Scientist: The target is an ImmA/IrrE family metallo-endopeptidase from the Bacillus cereus group: MCRWIDLKIQHLITKYGTADPFELACALNITIVPSYSAKIFGLFTTYKRVKMIHIYDELSEEMKRFICAHELGHAILHPEVNTPFMRENTLLSTEKIEVQANYFATKLLLSEQDFSKYQTKAQVLMTCGIPPEMQRFLK

The starting minibinder is: GERERERYVLFVVVVPDERGRKIVFSVVLQNSDSPEELDELEEALEKMKKKISRELFKEALRELLEQVREADIFRKDEILEIVRRFLSQ

Co-folded model of the target and the binder:
């Protein structure tokens, strides 16, 4: 559905030689900051001219990776908007910019591997560390 | 921050480590007149306390205290009380 997002992802991977969201953040001069909050898993901000992705420190490594990819999506697609990732609520959000950031994260993380047509959508997402709610972005 | 008409406030904490390098982390609060936010702040501070040394935690709390004083947030005096309580431990 979001072909223009697919093109943006391909451009990033080609330009920087990686699909890893932490490596891309580094290449884009975005600082990863551990965050402490009961409700917010991630946030992209600019503070005193420093671009930051704040990630809730207690998340699993897989979830941190997805949150980083999601906030990177905001940094690329919506640089003027700073909408927090509200726990599991944002995984199911129908807000356009959040859907686009979730799509960006899903497609970026999927791009690192080739998958057999015999794997289920759930298996593909699990292999890539992508939340199962993102099944909606797979055929 | 300026996100969603002051619904959320971000405190960026920068403290020097033993080598003089800056350690950066943040505390994010929902700016709400709900007492539930106070419990959530305490929970966040307990987690931070477990992740960093006592000396760095106290430096972080002093920085947080100053930023909270300057913020336009609900229940500021209660938030300050919580931060001071952690600082005194």
């Amino acid at each position: 559905m979001c072909r223009w997002i697919d093109l943006k992802i391909q451009h990033l991977i080609t330009k920087y030689g990686t699909a890893d969201p932490f490596e891309l953040a580094c290449a884009l001069n975005i600082t990863i900051v551990p965050s402490y909050s009961a409700k917010i898993f991630g946030l992209f901000t600019t503070y005193k001219r420093v671009k930051m992705i704040h990630i809730y420190d207690e998340l699993s490594e897989e979830m941190k990776r997805f949150i980083c990819a999601h906030e990177l999506g905001h940094a690329i697609l919506h640089p003027e908007v700073n909408t927090p990732f509200m726990r599991e609520n944002t995984l199911l959000s129908t807000e356009k910019i959040e859907v686009q950031a979730n799509y960006f994260a899903t497609k970026l993380l999927l791009s690192e591997q080739d998958f057999s047509k015999y794997q289920t959508k759930a298996q593909v997402l699990m292999t890539c560390g992508i939340p199962p709610e993102m099944q909606r972005f797979l055929k | 921050g300026e996100r969603e008409r002051e619904r959320y406030v971000l405190f960026v904490v920068v403290v020097p480590d033993e080598r003089g390098r800056k350690i950066v982390f943040s505390v994010v609060l929902q700016n709400s007149d709900s007492p539930e936010e106070l419990d959530e702040l305490e929970e966040a501070l307990e987690k931070m306390k477990k992740k960093i040394s006592r000396e760095l935690f106290k430096e972080a709390l002093r920085e947080l205290l100053e930023q909270v004083r300057e913020a336009d947030i609900f229940r500021k005096d209660e938030i300050l009380e919580i931060v001071r309580r952690f600082l005194s431990q």

Where do they meet?

Colleague: The binder's second strand pairs with the target's strand at Pro34 to Tyr36. Its first strand lies against target residues including Met52 and His54, and its first helix covers Tyr36 and reaches Lys39, Asp57 and Glu58. All structures and binding outcomes here are computed predictions, not measurements.

Scientist: The first step swaps Glu37→Gln and Lys51→Phe in that helix. Glu37 forms a salt bridge with the target's Lys39, while Lys51 forms one with its Asp57 and rests on its Tyr36. What happens to the interaction?

Colleague: It is predicted to loosen greatly, with no reliable pose. Removing both charge pairs may be the cause. The starting design remains the incumbent, the best so far, on which each step builds.

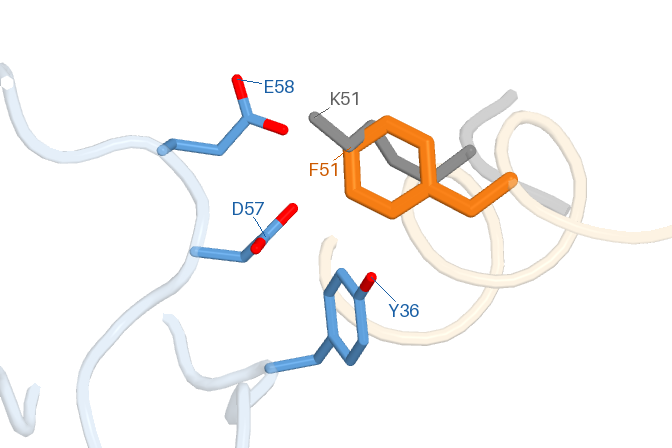
Lys51→Phe overlaid on the earlier pose near Tyr36, Asp57 and Glu58, with the old side chain gray, the new one orange and target residues blue. Throughout, dashed lines are the polar contacts of just the one model drawn; some don't hold up in repeat predictions, and the text doesn't count them.

Scientist: Take Ala44→Leu and Lys47→Glu. Ala44 sits against the target's Tyr36, and Lys47 hydrogen-bonds to its Tyr56 and touches its Glu58. Tighter or looser?

Colleague: Far looser in the prediction, again without a trustworthy pose. Leucine may crowd Tyr36, and glutamate may be repelled by Glu58.

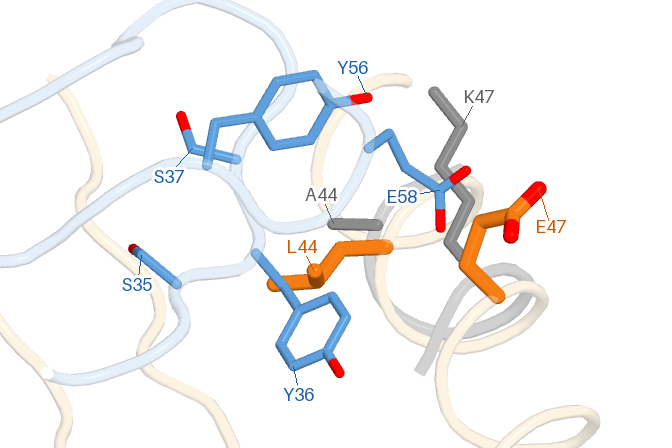
Lys47→Glu and Ala44→Leu overlaid on the earlier pose near the target's Tyr36, Tyr56 and Glu58.

Scientist: Now Val28→Ile in the second strand, with Ser34→Thr in a loop that makes no steady contact. Val28 makes backbone hydrogen bonds to the target's Tyr36 and Ser37 and touches its Ile40. Is binding diminished?

Colleague: No, predicted binding is enhanced, and both swaps enter the incumbent. Ile28 keeps those contacts and reaches the target's Leu43, while binder Ile23 gains target Val33. Thr34 makes no steady contact, so better hydrophobic filling at 28 is a plausible, though not isolated, cause.

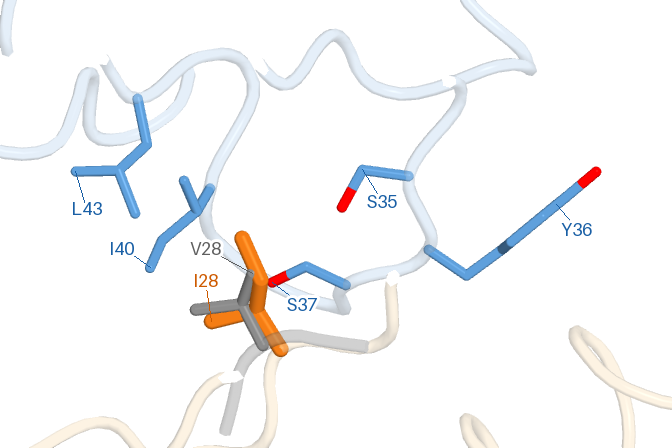
Val28→Ile beside the target's Tyr36, Ser37, Ile40 and Leu43.

Scientist: What do Ser26→Gly and Ile28→Val do? Ser26 pairs its backbone with the target's Pro34 and Tyr36 and hydrogen-bonds to its Ser35 and His54. Ile28 has the contacts just described.

Colleague: They loosen the modelled interaction sharply, leaving no dependable pose. Valine worked in the starting pose, so suspicion falls on glycine, which lacks the hydroxyl and makes a strand more flexible.

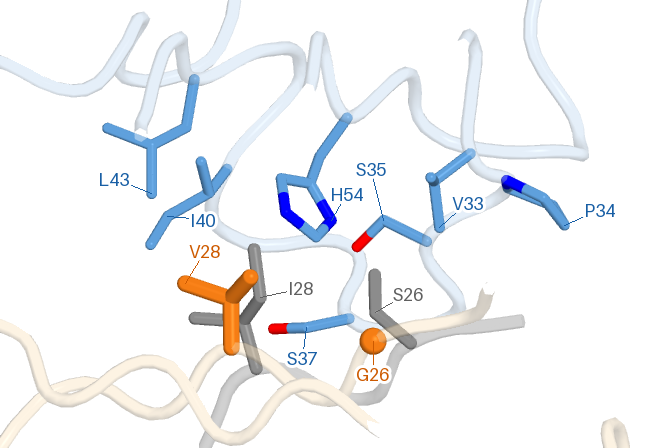
Ile28→Val and Ser26→Gly near the target's Pro34, Ser35, Leu43 and His54.

Scientist: Consider Phe25→Tyr and Ala44→Met. Both old residues touch the target's Tyr36, and Phe25 also its Pro34. Which way does binding move?

Colleague: Toward looser, by prediction. Tyr25 keeps those contacts and Met44 adds the target's Ser37, but binder Ser26 loses its backbone bond to target Ser35. The extra bulk may disturb the strand pairing.

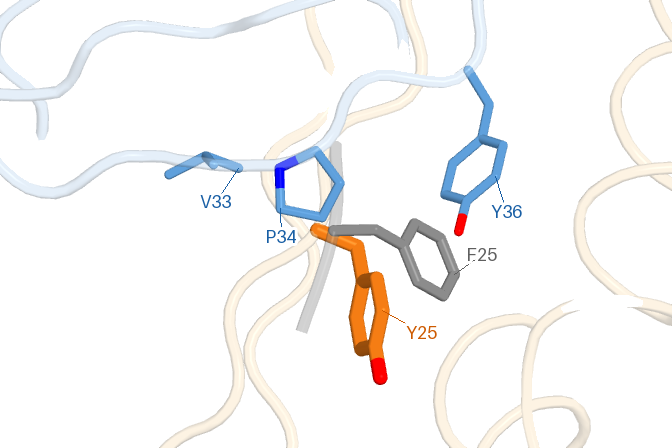
Phe25→Tyr beside the target's Val33, Pro34 and Tyr36.

Scientist: Ile28→Met changes the residue on the target's Ile40 and Leu43, and Glu37→Asp one that now only grazes its Ala38. Does binding suffer?

Colleague: Yes, it is computed to weaken. Asp37 gains a salt bridge to the target's Lys39, and Met28 retains the hydrophobic contacts but loses the backbone bond to its Tyr36. An unbranched side chain may support the strand less well.

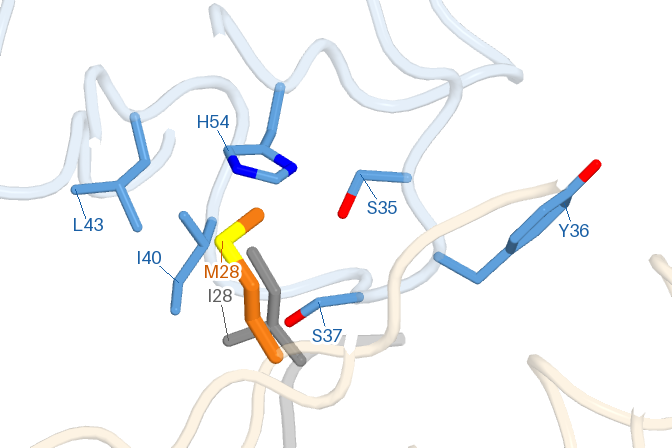
Ile28→Met among the target's Tyr36, Ile40 and Leu43.

Scientist: And Ile23→Met, at the strand residue touching the target's Val33, with Ile28→Trp over its Ile40 and Leu43?

Colleague: The predicted interaction loosens. Met23 has no steady contact. Trp28 adds packing on the target's Ser37 but, like methionine, loses the backbone bond to its Tyr36. Greater size here seems to cost strand pairing.

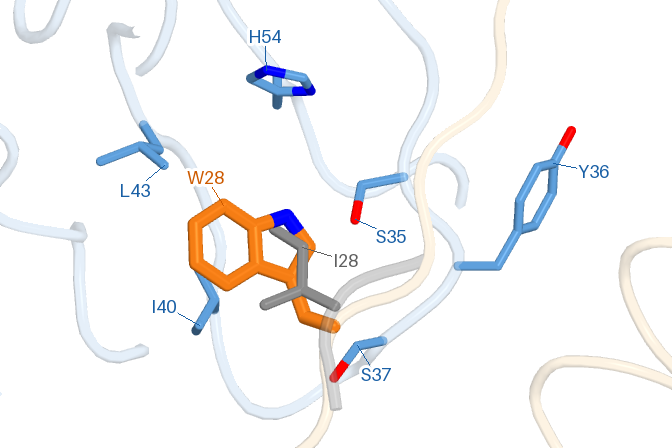
Ile28→Trp among the target's Tyr36, Ser37, Ile40 and Leu43.

Scientist: Val12→Ile alters the first strand where it meets the target's Met52, and Ser26→Val replaces the serine bonded to its strand and His54. Tighter or looser?

Colleague: Much looser, the prediction says. Ile12 touches the target's Tyr47 instead, and Val26 merely rests on His54, with all the serine's hydrogen bonds gone. Valine generally suits strands, so the missing hydroxyl probably matters.

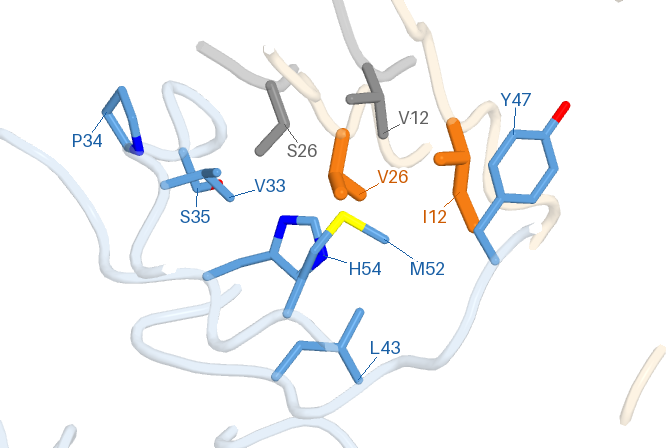
Ser26→Val and Val12→Ile near the target's Ser35, Tyr47, Met52 and His54.

Scientist: Next come Glu40→Lys and Lys51→Gln. Glu40 touches the target's Ala38, and Lys51 now bridges to its Asp57 and Glu58. Is binding diminished?

Colleague: Yes, in the model. Lys40 still touches Ala38, but Gln51 loses the salt bridges and only brushes the target's Tyr36. That acidic loop appears to favor a positive partner at 51, though Lys40 may share the blame.

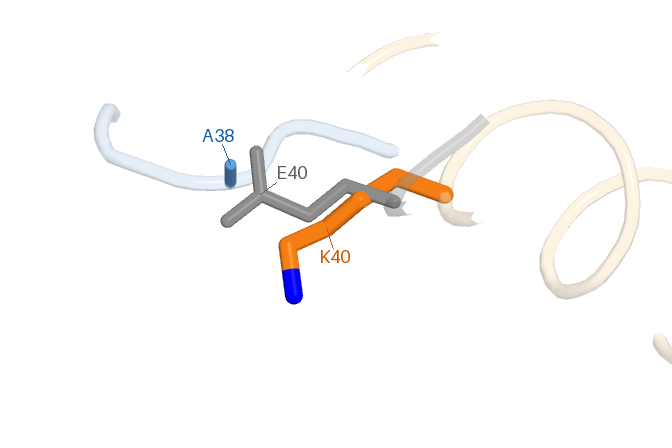
Glu40→Lys beside the target's Ala38.

Scientist: What do Val12→Leu and Lys47→Trp do? Val12 touches the target's Met52, and Lys47 its Glu58.

Colleague: They tighten the predicted interaction, and both join the incumbent. Leu12 stays on Met52. Trp47 spreads across the target's Ser35, Tyr36 and Asp57 and hydrogen-bonds to Glu58, while binder Glu43 gains packing and a hydrogen bond with Tyr36. The broad ring with its polar NH seems suited to this mixed surface, though leucine may contribute.

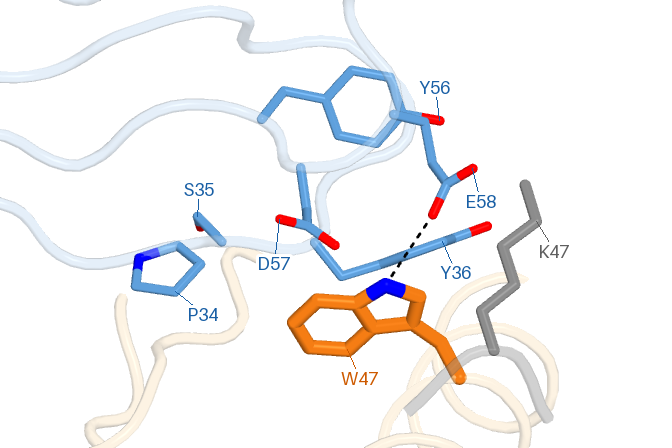
Lys47→Trp beside the target's Ser35, Tyr36, Asp57 and Glu58.

Scientist: In the helix, Glu36→Gln changes a residue without steady contact, and Ala44→Asn the one against the target's Tyr36. Tighter or looser?

Colleague: Far looser, as modelled. Gln36 makes no steady contact either. Asn44 hydrogen-bonds to Tyr36's backbone, but binder Ser26 loses its bonds to target Ser35. As with leucine and methionine, outgrowing alanine may interfere with the strands' fit.

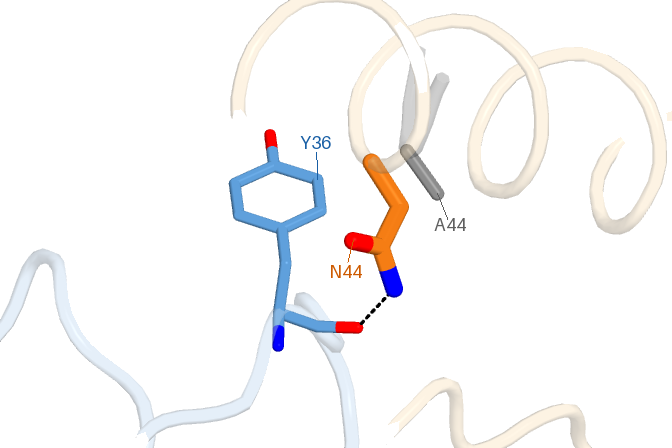
Ala44→Asn beside the target's Tyr36.

Scientist: Phe25→Trp enlarges the residue on the target's Pro34, and Ser26→Gln the one bonded to its Ser35 and His54. Is binding reduced?

Colleague: Yes, severely in the prediction, and no convincing pose emerges. Glutamine can hydrogen-bond but may be too long for the serine's place, and tryptophan could add crowding.

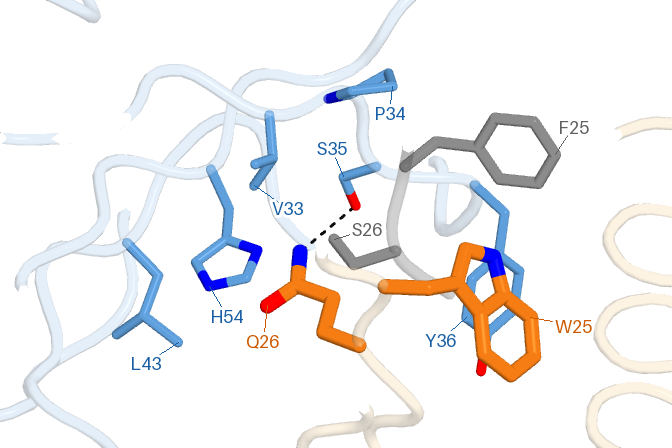
Ser26→Gln and Phe25→Trp near the target's Pro34, Ser35 and His54.

Scientist: What about Glu18→Ala, in a loop without steady contact, and Trp47→Arg, replacing the ring across the target's Ser35, Tyr36 and Asp57?

Colleague: The computed interaction loosens greatly. Ala18 makes no steady contact. Arg47 hydrogen-bonds to the target's Tyr56 and touches Glu58, like the original lysine, and binder Glu43 lets go of target Tyr36. Positive charge apparently cannot replace the ring's coverage.

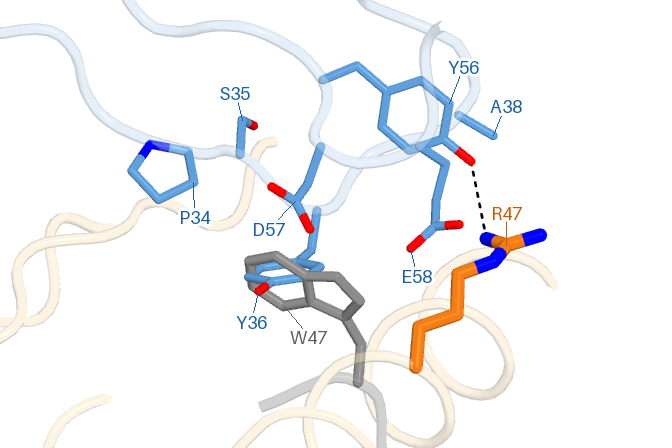
Trp47→Arg near the target's Tyr36, Tyr56, Asp57 and Glu58.

Scientist: Take Leu12→Phe and Glu43→Leu. Leu12 touches the target's Met52, and Glu43 packs against and hydrogen-bonds to its Tyr36. Tighter or looser?

Colleague: Looser, by prediction. Phe12 reaches the target's Tyr47 and His54 as well as Met52, but the binder's new Leu43 has no steady contact. Losing the hold on Tyr36 may outweigh the added packing.

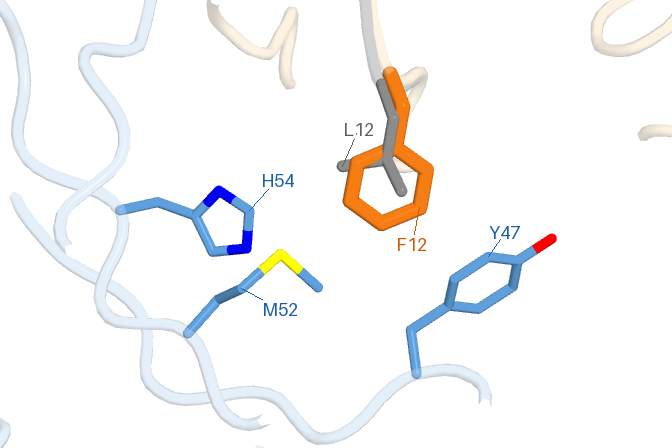
Leu12→Phe among the target's Tyr47, Met52 and His54.

Scientist: Leu12→Lys changes that same Met52 contact, and Val83→Ile a third-helix residue with no steady contact. Is binding diminished?

Colleague: Yes, predicted binding falls steeply, with no reliable pose. A charge against hydrophobic Met52 is the likelier cause, though Ile83 could affect the fold.

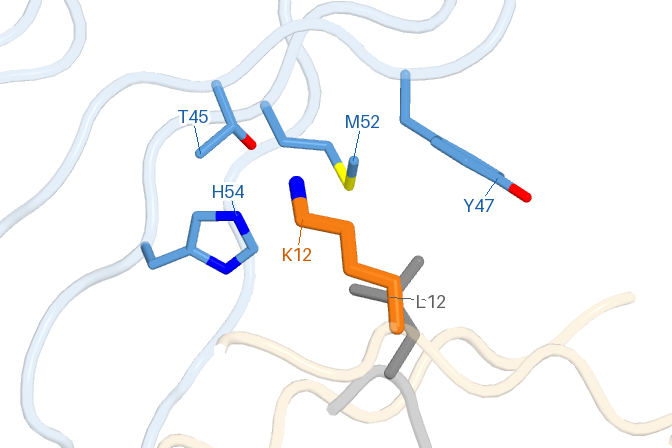
Leu12→Lys overlaid on the earlier pose near the target's Tyr47, Met52 and His54.

Scientist: What do Phe25→Ala and Leu45→Ile do? Phe25 rests on the target's Pro34, and Leu45, in the first helix, has no steady contact.

Colleague: They tighten the modelled interaction, and both are kept. Ala25 still touches Pro34, binder Trp47 now reaches it too, and Ile45 remains without steady contact. The smaller residue may make room for the tryptophan, but the swaps are not separated.

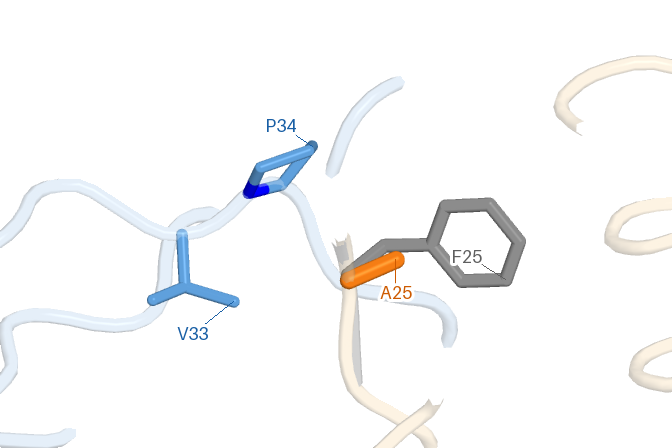
Phe25→Ala beside the target's Val33 and Pro34.

Scientist: Which design is best overall?

Colleague: That one, carrying Val12→Leu, Phe25→Ala, Val28→Ile, Ser34→Thr, Leu45→Ile and Lys47→Trp. It is predicted to bind far better than the start, with a confidently modelled interface: GERERERYVLFLVVVPDERGRKIVASVILQNSDTPEELDELEEAIEWMKKKISRELFKEALRELLEQVREADIFRKDEILEIVRRFLSQ

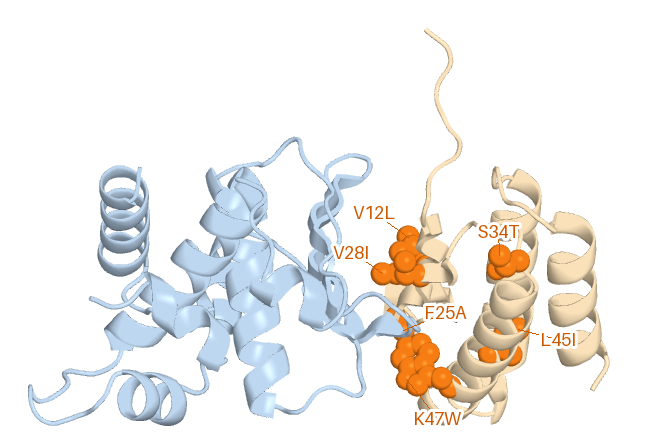
The final complex, with the target pale blue, the binder pale orange and side chains that differ from the start as orange spheres.

Scientist: So what does this target want from a binder?

Colleague: The predictions favor intact strand pairing along its Pro34 to Ser37. Binder position 26 suits serine, small and able to bond to the target's Ser35 and His54. Position 28 suits branched isoleucine against its Ile40 and Leu43, and position 12 leucine against its Met52. Binder Tyr8 and Leu10 add packing, and Gln30 bonds to target Lys39, though none of these is varied.

In the helix, they favor alanine at 44 and glutamate at 43 against the target's Tyr36, lysine at 51 for its Asp57, and tryptophan at 47 spanning Pro34 to Tyr36 and Asp57, with alanine nearby at 25.

Since swaps come in pairs, individual preferences are inferences. The predictions argue against replacing Ser26, enlarging 44, putting methionine or tryptophan at 28, charging 12, neutralizing 51, or adding contacts at the expense of the hydrogen bonds between the strands.